The target was human Histone H5, double-stranded RNA-specific adenosine deaminase, possibly a single domain of it.

Target sequence: GSHMASHPTYSEMIAAAIRAEGEGGGSSRQSIQAYIKSHYKVGHNKKEINRVLYSLLAAGVLKQTKGVPGSWALAK

Starting nanobody (VHH), numbered sequentially along the chain: DVQLVESGGGSVQAGGSLRLSCAASGKTSGLRMVGWFRQAPGKEREGVAAGDLKDGTTYYADSVKGRFTVSLDNAENTVYLQMNSLKPEDTALYYCAASRFPFSSVSAPELYAYWGQGTQVTVSS

Co-folded model of the target and the binder:
Amino acid sequence: GSHMASHPTYSEMIAAAIRAEGEGGGSSRQSIQAYIKSHYKVGHNKKEINRVLYSLLAAGVLKQTKGVPGSWALAK
Amino acid sequence: DVQLVESGGGSVQAGGSLRLSCAASGKTSGLRMVGWFRQAPGKEREGVAAGDLKDGTTYYADSVKGRFTVSLDNAENTVYLQMNSLKPEDTALYYCAASRFPFSSVSAPELYAYWGQGTQVTVSS
């Protein structure tokens, strides 16, 4: 039979990647991308991951850690 | 820029029903997901149910599936949680939460930017 959707939404996958790394210093975009590629059936969607990261930042769902450019963490 | 107000909580005997309401006001036009969460004393907040405001898809935690139903009233900017066959284990402070991002499940509370103050549900045996 046909498969259901093969992955969660990008917001959900990004949060899972950050949580799985577990570091207090945050996750790099590259580590988030690598986690998503290895754990989900999501081809090469690097542009979408980056777009969603900045949207989540603007909404206050994510933050960038101090003194580490491009380091992403859950705001709470 | 979004306020959420829950109502409809109360005390009920096991097997009973309650309907919770979540009224949204402010800049509501961009909201995508509304979720219901609950927290019992000494426990972590857990997801209960959620609805996608764009397509009407609903999601439920396994513990409430078949007993709880989310419904949407776009005209009133209100989301409802109908809770049937209530059990003492459902006793908790229930929160409404909202996000501007799509989910394919109830998802984690960290993904919801807007939160109500909560309404207490108490189910006695």

All structures and binding effects were computed rather than measured, and may be mistaken.

In the first step, Phe103Tyr, Ser105Arg and Leu111Ser in the binder's CDR3 loop made predicted binding much weaker. In the starting design, Phe103 and Leu111 both rested against Ser11 and Glu12 of a target helix, Leu111 also reached target Ala15, and Ser105 hydrogen-bonded to Glu12. The variant could not be placed reliably on the target, and no one substitution could be blamed. The starting design remained the current lead.

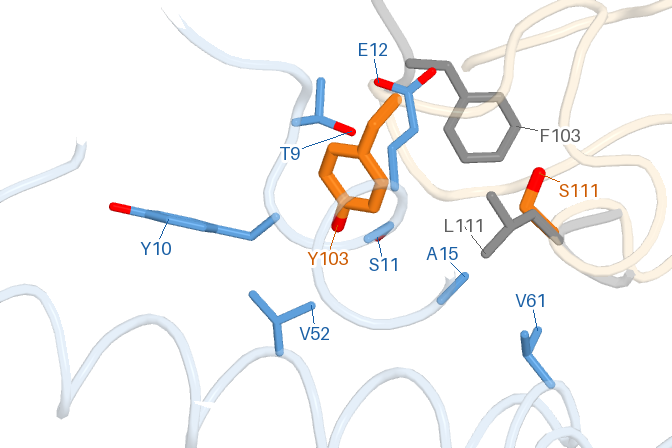
Phe103Tyr and Leu111Ser overlaid on the earlier pose, with old side chains in gray, new ones in orange and target residues, including Ser11, Glu12 and Ala15, in blue. The close-ups each come from a single predicted structure, whose polar contacts are dashed; a bond that most other predictions lack is treated as absent in the text.

Variant Glu110Gly was predicted to be strongly affinity-lowering. Binder Glu110 had formed a salt bridge with target Arg19 and lain against target Leu74. Glycine offers neither charge nor a side chain, which may explain why no dependable binding mode emerged.

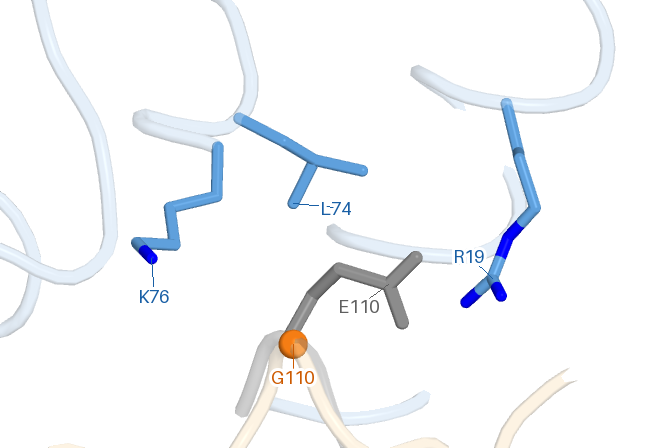
Glu110Gly overlaid on the earlier pose, beside target Arg19, Leu74 and Lys76.

Following Phe103Lys, the binder was expected to bind far less tightly. The aromatic ring had covered target Ser11 and Glu12, and the lysine variant had no well-defined placement. A positive charge near Glu12 apparently could not replace that nonpolar packing.

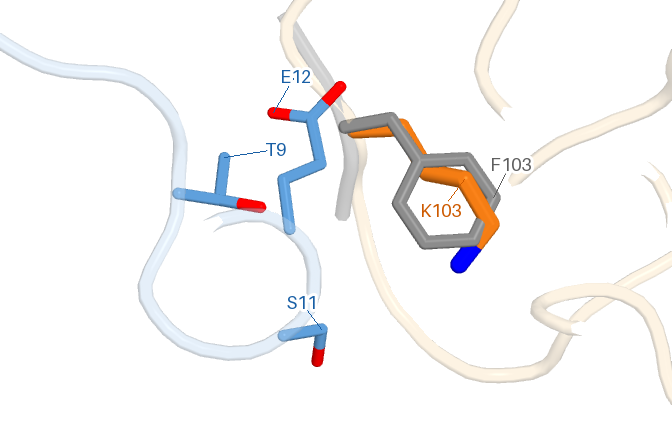
Phe103Lys superimposed on the earlier pose, near target Thr9, Ser11 and Glu12.

Together, Phe101Tyr, Ser105Val and Leu111Ser were expected to weaken binding greatly. Binder Phe101 had sat on a largely nonpolar helical patch formed by target Ser55, Leu56 and Ala59. The substitutions made two packing residues more polar and removed the hydroxyl that bonded to target Glu12. Any of these could have mattered, and the modelled complex was too uncertain to distinguish them.

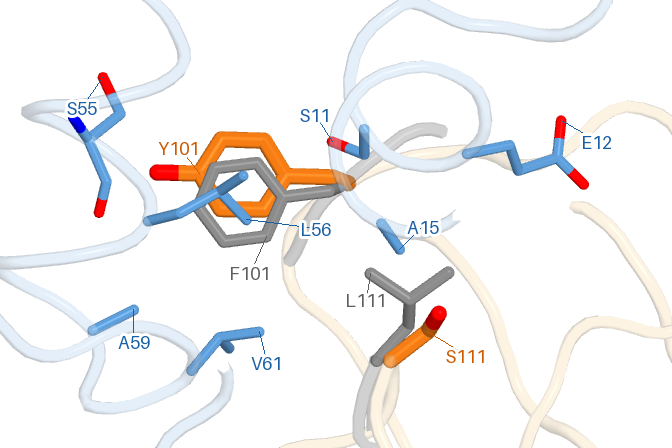
Phe101Tyr and Leu111Ser overlaid on the earlier pose, with target Ser11, Glu12, Ala15, Ser55, Leu56 and Ala59.

The Phe101Arg variant was dropped, with far worse predicted binding. It lacked a reliable pose, but the likely cost was the exchange of a hydrophobic ring for a charged group beside target Leu56 and Ala59, whose side chains cannot compensate for burying a charge.

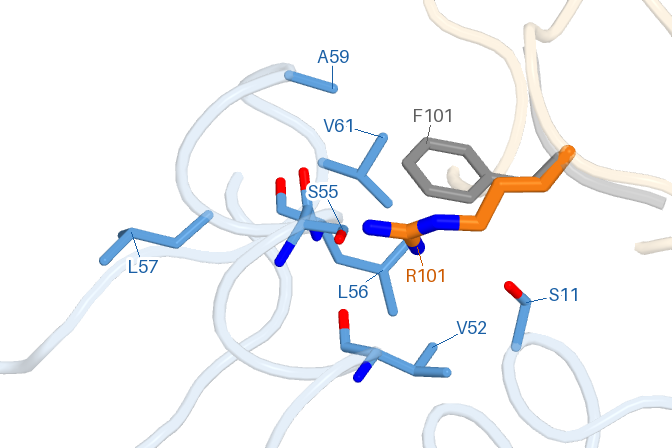
Phe101Arg superimposed on the earlier pose, facing target Ser55, Leu56 and Ala59.

Put simply, Phe101Met, Ser107Thr and Ala113Ser made the modelled binder stick less tightly. Binder Ser107 had hydrogen-bonded to target Glu12, while Ala113 had only grazed target Ala59 and Val61. The new contacts could not be established. The decline was milder than with Phe101Arg, perhaps because methionine remains nonpolar, although the accompanying substitutions clouded that comparison.

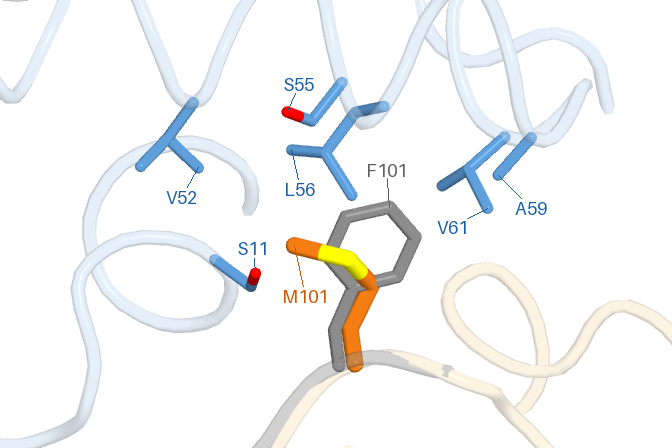
Phe101Met, with target Ser55, Leu56, Ala59 and Val61.

Ser104Arg made predicted binding stronger. The serine had hydrogen-bonded to target Glu12 through both backbone and side chain. Arginine kept the backbone bond and extended to the target's N-terminal loop, lying along Ala5 and Thr9 and hydrogen-bonding to the backbone of His7 and Pro8. Binder Pro102 also gained packing against Thr9. Arginine's reach and multiple hydrogen-bond donors probably outweighed the lost hydroxyl, and this variant became the current lead.

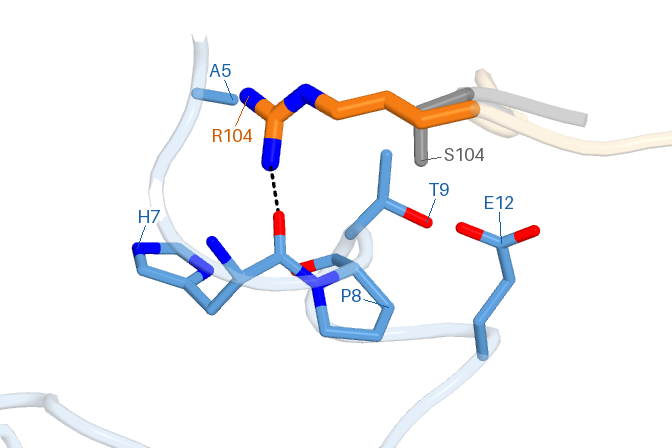
Ser104Arg, with target Ala5, His7, Pro8, Thr9 and Glu12.

The variant combining Arg104Asn, Ser107Asn and Glu110Gln was computed to be strongly affinity-lowering. Its position on the target was unresolved. Asparagine at 104 was probably too short to reproduce arginine's loop contacts, and neutral glutamine could not preserve the salt bridge to target Arg19. The bond from binder Ser107 to target Glu12 may also have been disturbed.

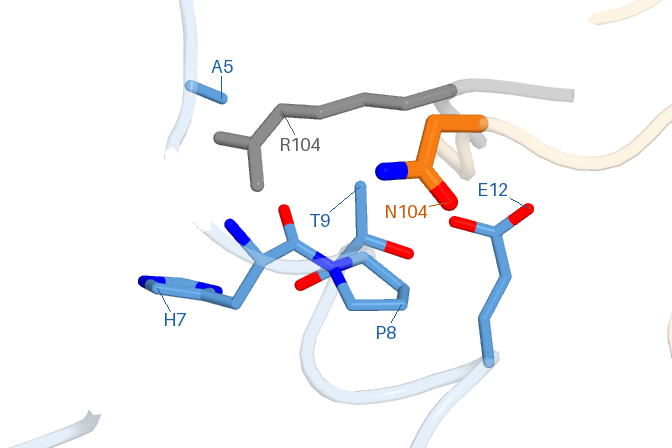
Arg104Asn overlaid on the earlier pose, near target Ala5, His7, Pro8, Thr9 and Glu12.

Following Ser107Gly, the binder was predicted to bind about as tightly as the current lead. Serine's hydrogen bond and packing with target Glu12 gave way to a glancing contact, suggesting that this side chain contributed little overall. The substitution was not carried forward.

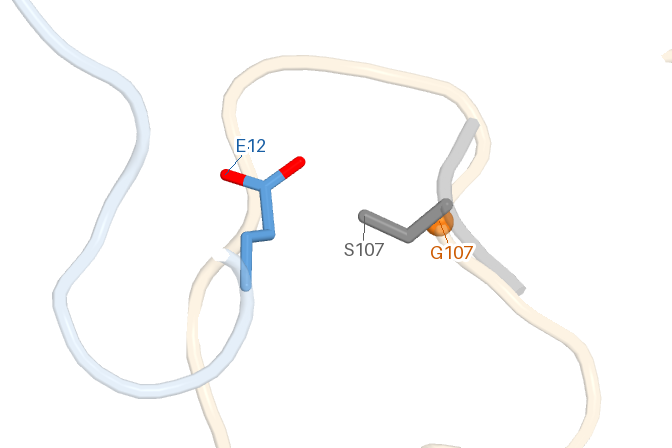
Ser107Gly beside target Glu12.

In the next step, Pro102Leu, Ser107Arg and Leu111Lys were expected to weaken binding sharply. Binder Pro102 had contacted target Thr9 through packing and a backbone hydrogen bond, and Leu111 had covered target Ser11, Glu12 and Ala15. No trustworthy pose was obtained. A charge at the leucine's packing site was one plausible cause, and added bulk at 102 or 107 was another.

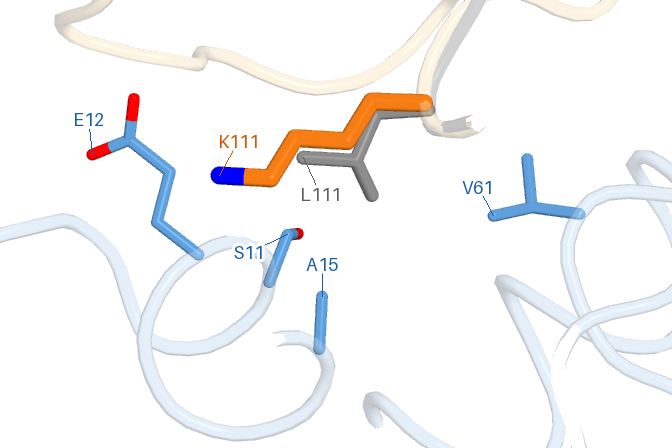
Leu111Lys, with target Ser11, Glu12, Ala15 and Val61.

The variant carrying Arg104Ser, Ala108Ser and Glu110Ala was discarded, as its computed binding was far worse. It gave up the arginine that reached the target loop and the glutamate that paired with target Arg19, whereas binder Ala108 had only brushed Arg19. Although its contacts were uncertain, the result agreed with the earlier losses whenever Glu110 was replaced.

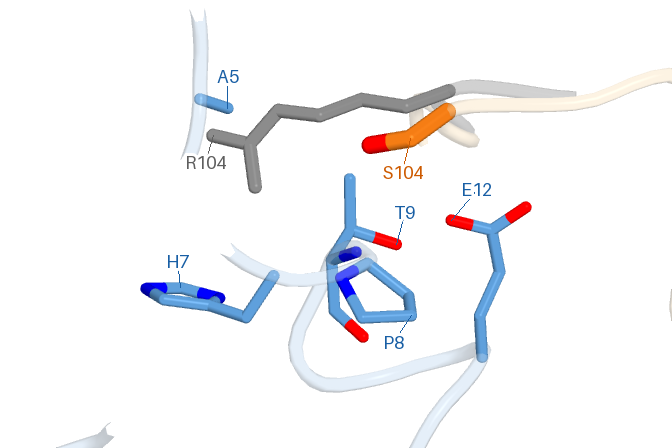
Arg104Ser superimposed on the earlier pose, with target Ala5, His7, Pro8, Thr9 and Glu12.

Arg32Tyr, Arg104Ser and Ala108Ser made the binder stick much less tightly in the prediction. Binder Arg32, in CDR1, had made no consistent target contact, and the variant could not be positioned with confidence. Losing Arg104 presumably contributed, but the starting design had adopted a defined pose with Ser104, so the contacts did not fully explain the decline.

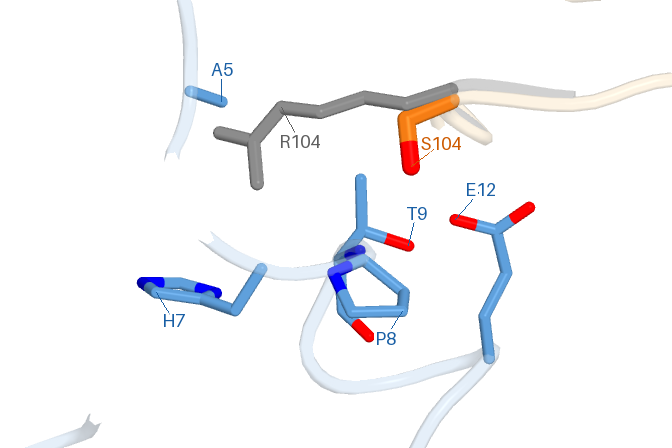
Arg104Ser overlaid on the earlier pose, beside target Ala5, His7, Pro8, Thr9 and Glu12.

Pro102Ser, Phe103Leu and Ala108Trp made predicted binding much stronger. Where alanine had scarcely reached target Arg19, tryptophan spread across Glu12, Ala15, Ala16 and Arg19 of the target helix. Binder Ser102 kept the backbone bond to target Thr9 without proline's packing, and Leu103 preserved the contact with Glu12. Elsewhere, the hydrogen bonds from binder Arg104 to target Pro8 and from binder Ser107 to target Glu12 were lost. The small alanines on the helix plausibly left room for a broad indole ring, though no variant isolated its contribution. All three substitutions joined Arg104 in the current lead.

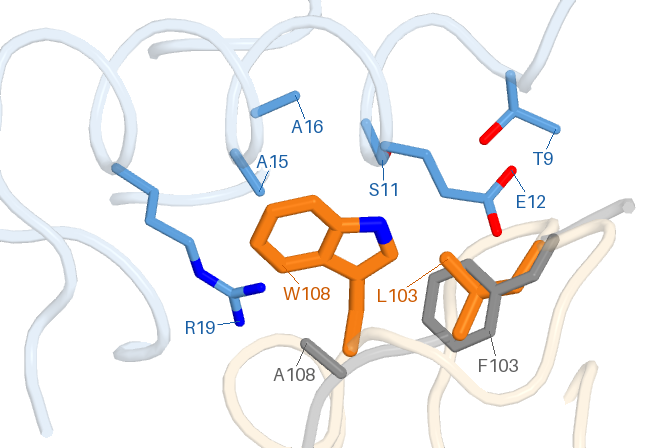
Ala108Trp and Phe103Leu, with target Thr9, Ser11, Glu12, Ala15, Ala16 and Arg19.

The variant with Ser102Thr, Arg104Asp and Trp108Tyr was predicted to be strongly affinity-lowering. Binder Thr102 retained the backbone bond to target Thr9, and Tyr108 touched the same helix residues as tryptophan. Asp104 kept its backbone bond to target Glu12, but lost the contacts with target Ala5, His7 and Thr9 and brought a negative charge close to Glu12. Repulsion and lost loop contacts were the likeliest explanation, although the smaller ring at 108 may have added to the cost.

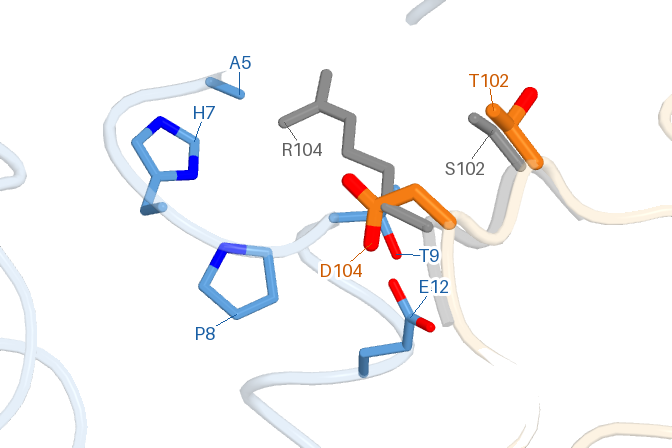
Arg104Asp and Ser102Thr, with target Ala5, His7, Pro8, Thr9 and Glu12.

Following Ser102Ala, Ser107Gln and Leu111Tyr, the binder was expected to hold the target far less tightly. In the current lead, Ser102 bonded to target Thr9 through its backbone, which alanine could in principle also do, and Ser107 only skimmed target Arg19. Crowding by Tyr111 against target Ser11, Glu12 and Ala15 was therefore a reasonable suspect, but there was no reliable pose to confirm it.

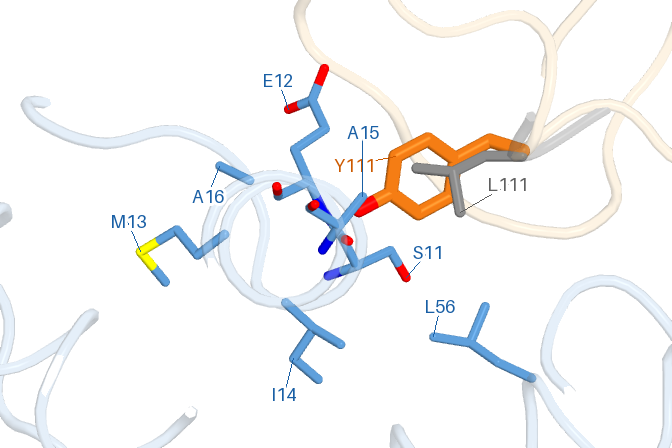
Leu111Tyr superimposed on the earlier pose, near target Ser11, Glu12, Ala15 and Leu56.

Ser105Tyr was expected to weaken binding severely. Binder Ser105 had engaged target Glu12 through both its backbone and its hydroxyl, and the variant yielded no convincing complex. Tyrosine also has a hydroxyl, but carries it at the end of a large ring, probably too far out to make the same bond.

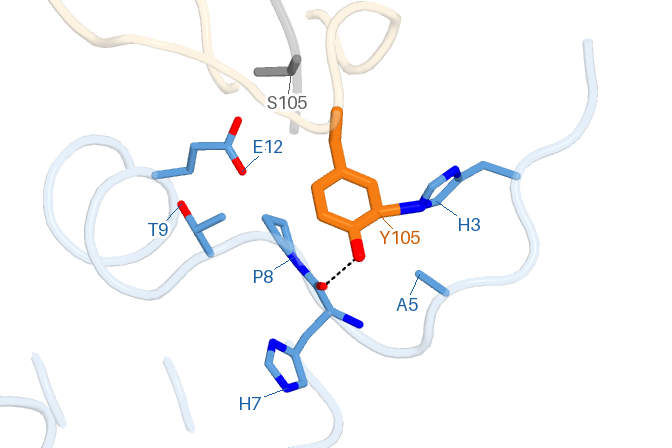
Ser105Tyr, with target His7, Pro8, Thr9 and Glu12.

The Ser105Ile variant was set aside, with much worse predicted binding. Isoleucine maintained the backbone bond to target Glu12 but lost the side-chain bond. Together with the tyrosine result, this suggested that the position needed a small hydrogen-bond donor, although the effects of size and polarity were not separated.

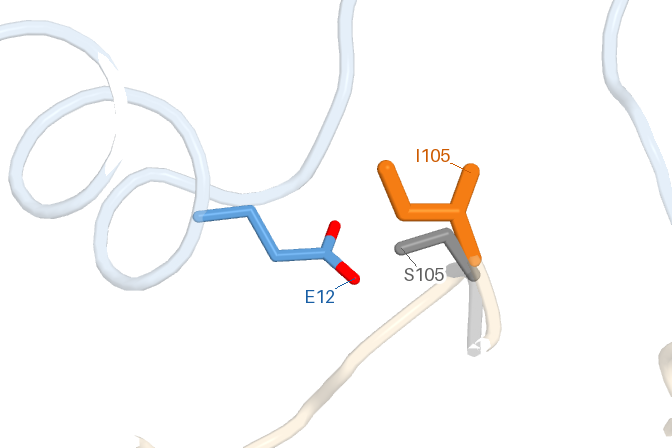
Ser105Ile beside target Glu12.

The best design overall carried Pro102Ser, Phe103Leu, Ser104Arg and Ala108Trp. It had a confidently modelled interface and was predicted to bind far better than the starting nanobody.

Final sequence: DVQLVESGGGSVQAGGSLRLSCAASGKTSGLRMVGWFRQAPGKEREGVAAGDLKDGTTYYADSVKGRFTVSLDNAENTVYLQMNSLKPEDTALYYCAASRFSLRSVSWPELYAYWGQGTQVTVSS

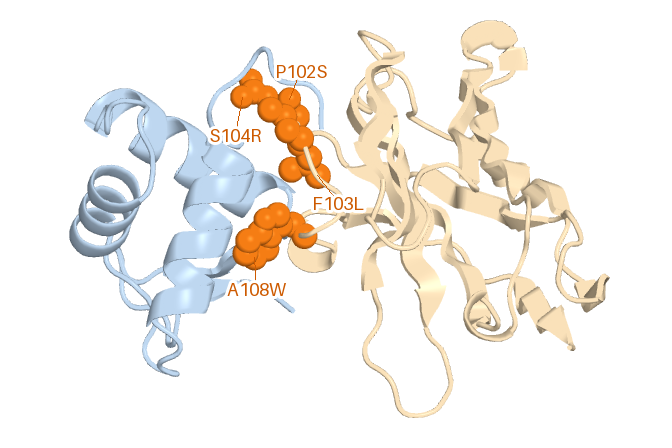
The whole final complex, with the target in pale blue, the binder in pale orange and the side chains that differ from the start as orange spheres.

The predictions favored a CDR3 that surrounded target Glu12 and covered the adjoining helix face. On the binder, this meant a small hydroxyl side chain at 105 to bond with Glu12, leucine or phenylalanine at 103, leucine at 111 and probably a broad tryptophan at 108 over target Ala15 and Ala16. Around that center, they favored Phe101 on the patch at target Leu56 and Ala59, Arg104 reaching the target's N-terminal loop, and Glu110 paired with target Arg19. Binder position 102 bonded to target Thr9 through its backbone as either proline or serine, and the side chain at 107 appeared dispensable. The predictions disfavored positive charge at 101 or 103, larger side chains at 105 and loss of the acid at 110. On the less direct evidence of combined substitutions, they also disfavored an acidic residue at 104 and polar, charged or bulkier replacements for Leu111.